Changing a nanobody against a Moorena calcium-binding protein

The target was a calcium-binding protein from an unclassified Moorena, possibly just one domain of it: MYGNAGTDVLLGDLGNDILDSGSDNDYLYGGFGNDTLTGGSGNDSLYGYGGSSSGERDILTGGTGADTFALGNNAFGTKVAYIGDGNSGYATITDFDGTQSDKVQLGGGISDYTVNYSNVTGTSALDTNLYHKGDLIAVFQDDTSFSLINDTVF

The starting nanobody, numbered sequentially: QVQLVETGGGLVQAGGSLRLSCAASGNIHFFDDRGWFRQAPGKQRELVAAIHGAYFPDYADSVKGRFTISRDNTKGSVYLQMNSLKPEDTAVYYCAAHTRGSDGKTFTYWGRGTQVTVSS

This is the structural model for those sequences.
Amino acid sequence: MYGNAGTDVLLGDLGNDILDSGSDNDYLYGGFGNDTLTGGSGNDSLYGYGGSSSGERDILTGGTGADTFALGNNAFGTKVAYIGDGNSGYATITDFDGTQSDKVQLGGGISDYTVNYSNVTGTSALDTNLYHKGDLIAVFQDDTSFSLINDTVF
Amino acid sequence: QVQLVETGGGLVQAGGSLRLSCAASGNIHFFDDRGWFRQAPGKQRELVAAIHGAYFPDYADSVKGRFTISRDNTKGSVYLQMNSLKPEDTAVYYCAAHTRGSDGKTFTYWGRGTQVTVSS
């Protein structure tokens, strides 16, 4: 599924989808299944998680601009994506860049989250692994610059 | 500014059904978070159902399987289909919207509420 110029809303629904929104500020929702979301240029919002209870793995690429990787929110109660399955389901964020003001949207509070570093994917460079109360929810591929204090919004 | 107006409340016998509607006007987007809350006399307002963008519905345990939240893709209207109603569902029902602007600022808007009364 491809967006082009203009603000686009892309919806993957069921199945393993590929969403690529192109330019301008776009909204991408992967839905159920293992999805690949690419924001392109502009300030994009990427929602990989569809609410599957087990093993959902999405690949999120923000591209250029100030992008938001949505892993939860507090709008109508605490919502945290990719929990309840240990380390089986998570988002891989391929190009997080805090210098472009990329943000991760989280639910709950900062004290619910921890990070560690290991080489899980990508090159031999270390990744940042983000956990909610012990459940792996995201891997920041080849990036150790992600900061819970500076790069998250609740 | 966003304005939300609930309709469809009323008196219904236990086991019956009602469909609540939430009309929205103003600067609201298809993908904004929407929800239904309820408040019975003397109790705190509680979440009944929420829809996060197009694909992220949540329900309170007490209504799961009986209530369904849905959204009109073109109008920003949100609905709550309430089946198998119980006296415990008696409350004022409020719709809500949570918006995020391009500057990252967020706002929560509430409707005025509609009464649902379920008689035994």

All structures and changes in binding below were computed, and none was measured.

1. The first mutant changed F to Y at position 31 (CDR1) and Y to M at 55 (CDR2). F31 had touched target V9, Y27 and Y29, and Y55 target L11 and Y29. Grafting these onto the starting design left its predicted grip about unchanged, so it remained the template. Y31 kept those neighbours but lost a backbone hydrogen bond to target Y29, while M55 moved to target K79 and A81.

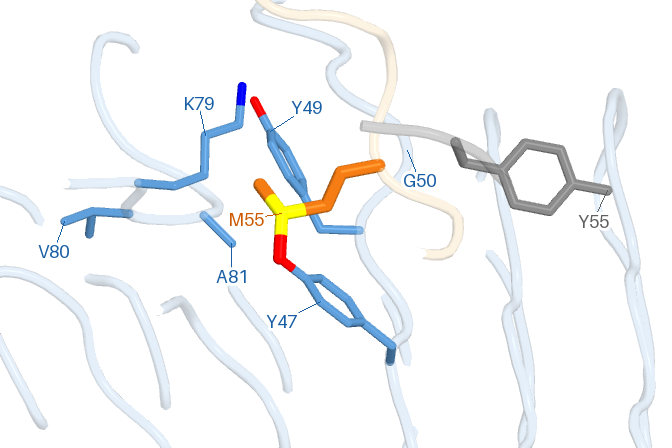
Y to M at 55 near target K79 and A81, with the old binder laid onto the new pose (old side chain gray, new orange, target blue). Each close-up shows one of several predicted models, with close polar atoms joined by dashes; a bond that most other predictions lack is treated as absent in the text.

2. Next came R to M at position 34 (CDR1) and H to Y at 52 (CDR2), which had grazed target F76 and N73 respectively. The modelled interface was plausibly more stable, and this mutant became the template. M34 stayed marginal, while Y52 lay against target F76 and K79 and hydrogen-bonded to the F76 backbone. The longer aromatic probably filled space better, though neither change was tested alone.

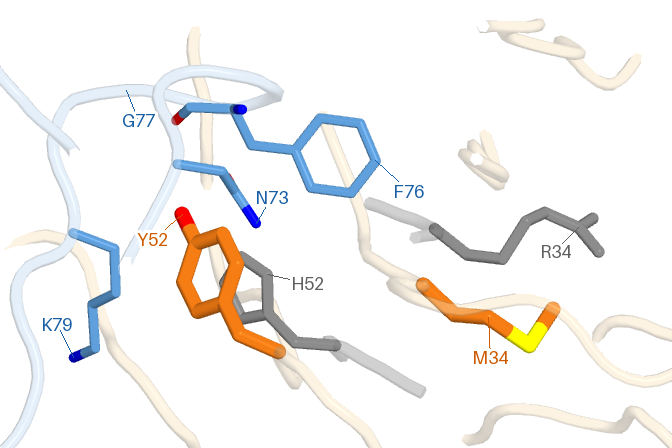
H to Y at 52 and R to M at 34, with target N73, F76 and K79.

3. This mutant changed F to K at position 56 (CDR2) and R to L at 100 (CDR3). F56 had contacted target Y49, G51 and K79, and R100's backbone had bonded to target Y27. With both present, the predicted hold loosened, and the template stayed. No reliable pose emerged, but a lysine beside target K79 may have been repelled.

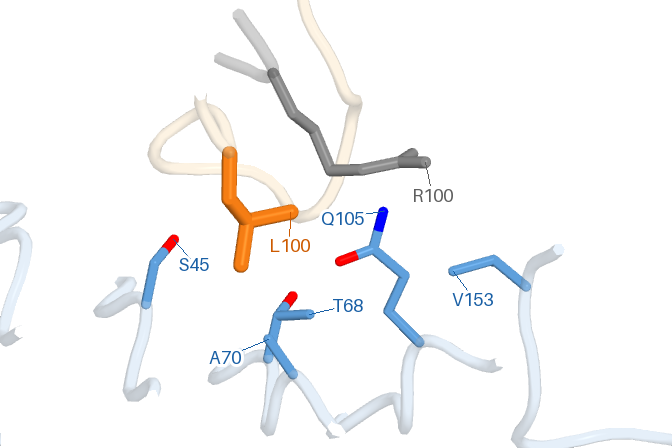
R to L at 100, with target T68, Q105 and V153.

4. I next looked at Y to N at position 55 with A to N at 97 (CDR3). Y55 had covered target L11, D13, Y29 and G31 and bonded to the D13 backbone; A97 had brushed target F76. This binder was predicted to grip worse and was dropped. The pose shifted, N55 kept only a hydrogen bond to target D13, and N97 made no lasting contact. One polar link probably could not replace the ring's coverage.

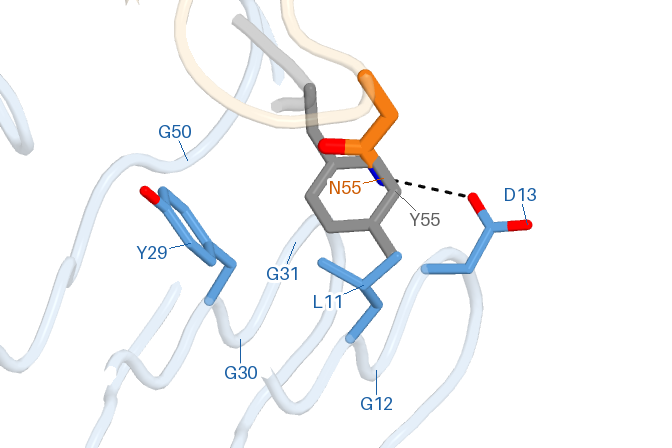
Y to N at 55, with target L11, D13, Y29 and G31.

5. Here the changes were Y to N at position 52, which had met target F76 and K79, and S to H at 102 (CDR3), which had met target N25 and Y27. The mutant underperformed the template in prediction. H102 touched the same pair and bonded to the backbone of target N43, but N52 only skimmed target Y47. Losing the ring at 52 likely outweighed that new bond.

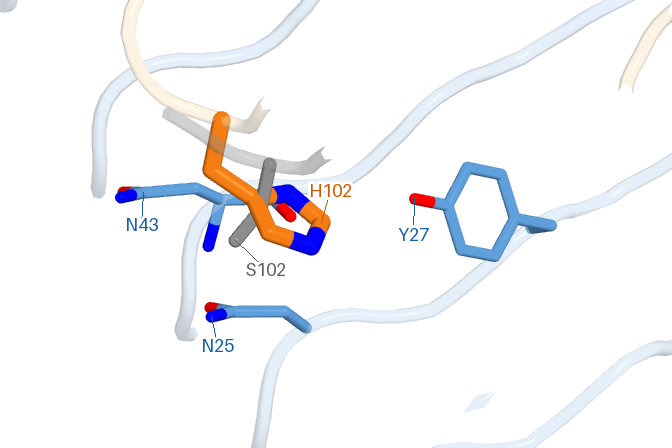
S to H at 102, with target N25, Y27 and N43.

6. This mutant changed Y to I at position 52 and A to V at 97, both previously at target F76, the alanine only lightly. My read of the prediction: probably a large loss in affinity, so the template stood. The complex could not be placed with confidence. Isoleucine lacks tyrosine's reach and hydroxyl, and valine may have crowded the base of CDR3.

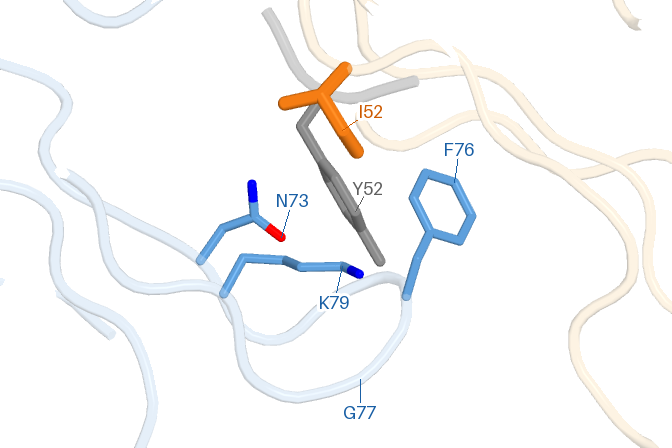
Y to I at 52, with target N73, F76 and K79.

7. Next were D to V at position 33 (CDR1) and F to D at 56. D33 had bonded to target N73 and touched target F76; F56 had rested against target Y49, G51 and K79. Grafting these on improved the predicted grip, giving a new template. V33 kept the F76 contact, and binder D32 took over the bond to target N73. D56 formed a salt bridge with target K79 and a hydrogen bond to target Y47. Charge matching would fit the earlier lysine result, though valine beside a phenyl ring may also have helped.

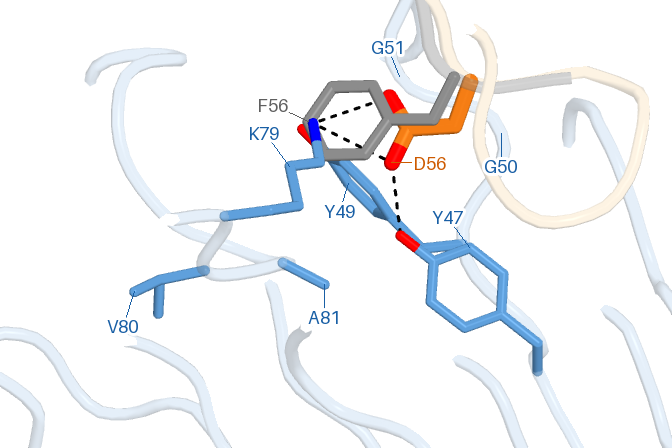
F to D at 56, with target Y47, Y49, G50 and K79.

8. This mutant changed D to T at position 32 and G to Y at 35, both in CDR1. D32 had bonded to target N73, and G35 had just reached target F76. The modelled interface was plausibly far less stable, and the pair was discarded. No trustworthy pose was found. Tyrosine may have taken up room that target F76 needed, or the lost aspartate may have mattered.

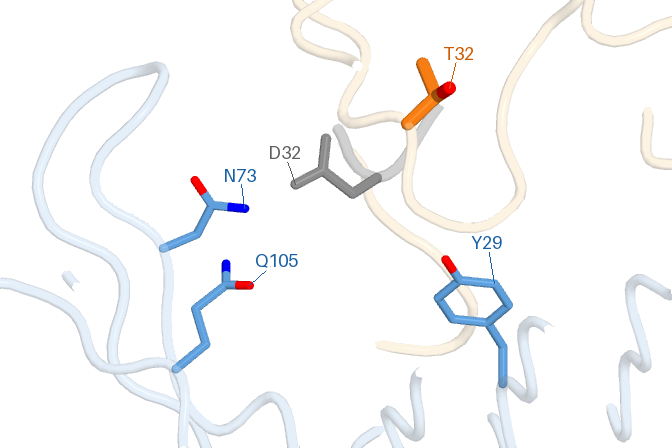
D to T at 32, laid onto the earlier pose, with target Y29, N73 and Q105.

9. The changes were M to F at position 34, on the fringe of target F76, and R to K at 100, then hydrogen-bonded to target Q105. With them, the expected hold loosened, and the template stayed. F34 remained peripheral and K100 found no stable partner, suggesting that positive charge alone could not replace arginine's reach and bonding geometry.

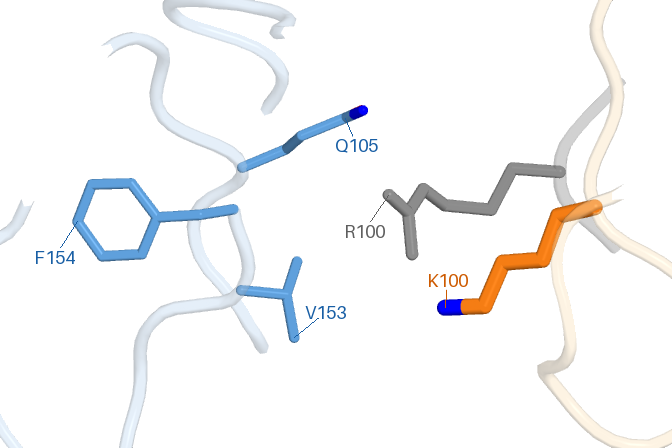
R to K at 100, with target Q105, V153 and F154.

10. This mutant changed H to S at position 29 (CDR1), which had no consistent contact, and G to K at 53 (CDR2), which had grazed target Y29. It gripped worse in the model and was set aside. S29 brushed target V9 and K53 leaned on target Y29. Binder A54 gained contacts, but Y55 lost its bond to the backbone of target D13, so replacing glycine may have rearranged CDR2 unfavorably.

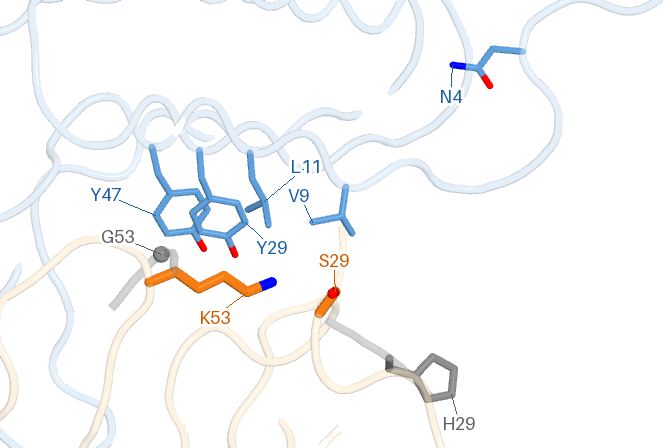
G to K at 53 and H to S at 29, with target V9 and Y29.

11. Both changes fell in CDR3: H to Y at position 98, which had touched target A75 and F76, and G to R at 104, which had no regular partner. The mutant outperformed the template in prediction and replaced it. Y98 kept the same neighbours. R104 hydrogen-bonded to target T68 and the backbones of target D67 and S101, and lay along target K103. That extra anchor was the likelier contributor, though it was not isolated.

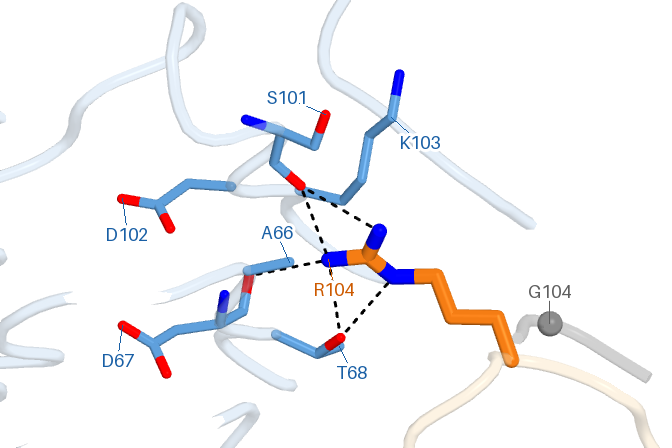
G to R at 104, with target D67, T68, S101 and K103.

12. Next came Y to S at position 55 and S to P at 102. Y55 had spanned target L11, D13, G31 and F32; S102 had bonded to target N25 and Y27. My read of the model: probably a loss in affinity, so neither was kept. S55 made only glancing contacts, and P102 touched target N25 without either bond. Serine was probably too small, and proline has neither a hydroxyl nor a backbone NH.

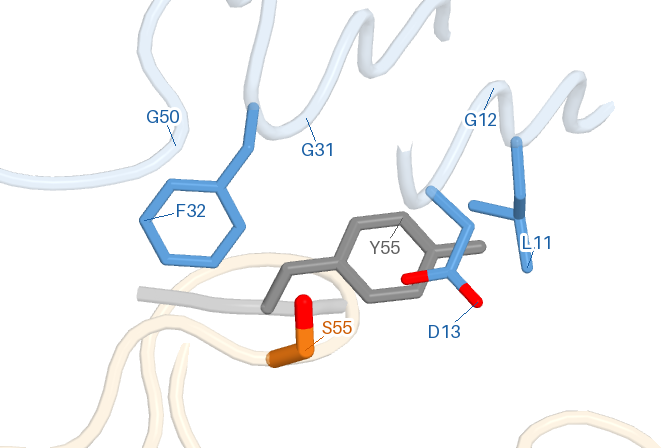
Y to S at 55, with target L11, D13, G31 and F32.

13. This mutant changed G to F at position 101 (CDR3), at the edge of target Y27, and R to M at 104, which had bonded to target D67, T68 and S101. Grafting them on loosened the predicted grip, and the template stayed. F101 added little, and M104 touched only target V153. Losing arginine's hydrogen bonds was the likely cost.

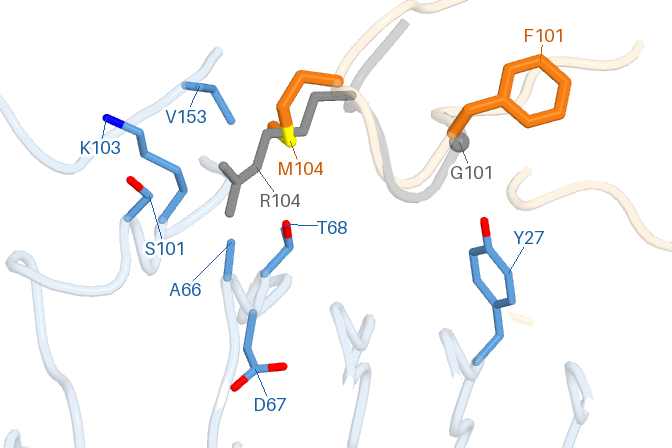
R to M at 104 and G to F at 101, with target Y27, D67, T68 and V153.

14. The changes were A to M at position 54 (CDR2), which had touched target L11, and R to V at 100, whose backbone had bonded to target Y27. The computed interface was plausibly less stable, so neither was adopted. M54 added target Y29 but perhaps displaced binder Y55, which left target L11. V100 lost the bond and kept only faint contacts.

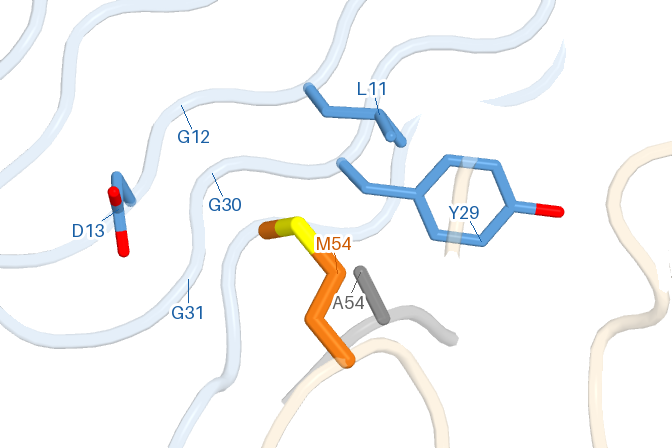
A to M at 54, with target L11 and Y29.

15. This mutant changed G to L at position 35 and A to K at 97, both in slight contact with target F76. With these present, the predicted hold loosened sharply, and the template stood. No dependable pose resulted. As with earlier enlargements at these positions, lack of room was a plausible cause.

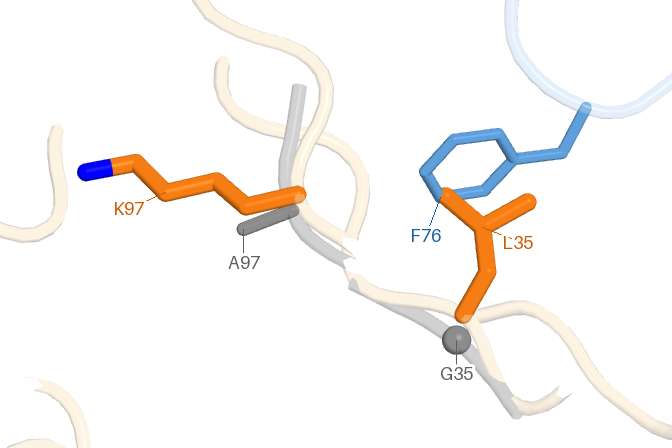
G to L at 35 and A to K at 97, laid onto the earlier pose, with target F76.

16. This mutant changed F to I at position 30 (CDR1), which had covered target V9, L11 and Y29, and A to N at 50 (CDR2), which had touched target F76. It was predicted to grip far worse and was dropped. Both residues kept their neighbours and gained hydrogen bonds, while binder D56 lost its bond to target Y47 and Y55 left target L11. The contacts did not explain so large a drop.

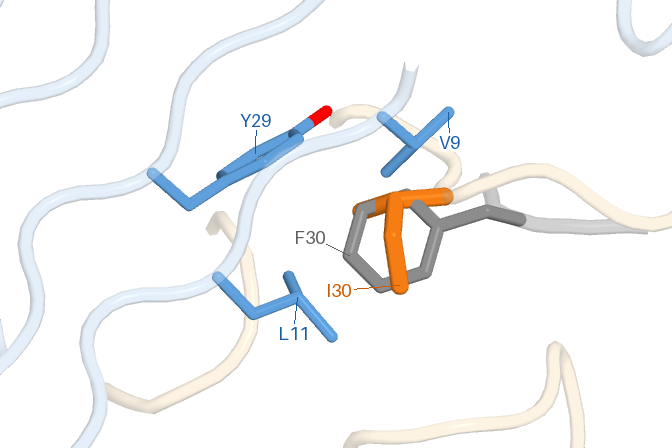
F to I at 30, with target V9, L11 and Y29.

The best design was mutant 11, carrying V33, M34, Y52, D56, Y98 and R104. It was predicted to bind far better than the start, with moderate confidence in the interface: QVQLVETGGGLVQAGGSLRLSCAASGNIHFFDVMGWFRQAPGKQRELVAAIYGAYDPDYADSVKGRFTISRDNTKGSVYLQMNSLKPEDTAVYYCAAYTRGSDRKTFTYWGRGTQVTVSS

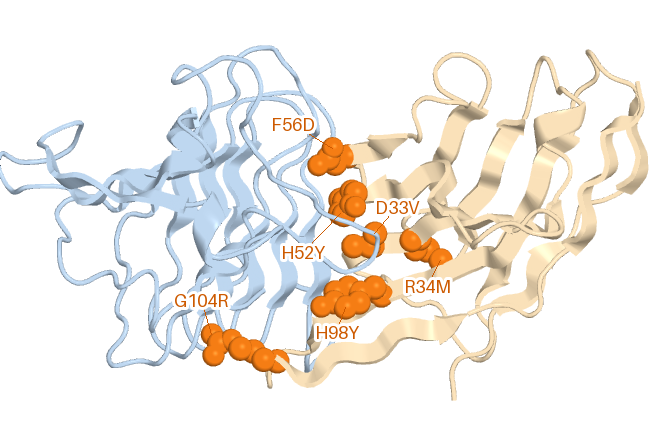
The final complex, target pale blue and binder pale orange, with changed side chains as orange spheres.

Because changes came in pairs, single-position preferences remain inferences. The predictions favored enclosing target F76 with binder V33, F37, L47, A50, A96 and Y98, and covering the patch around target L11 with aromatics at binder 30 and 55. They favored tyrosine at 52 and aspartate at 56 near target Y47 and K79, plus D32 bonding to target Y29. In CDR3 they favored R100 and S102 along target N25 and Y27, and arginine at 104 reaching target D67, T68 and S101. They disfavored larger side chains at binder 35 and 97, lysine at 56, small polar residues at 52 or 55, and replacing either CDR3 arginine.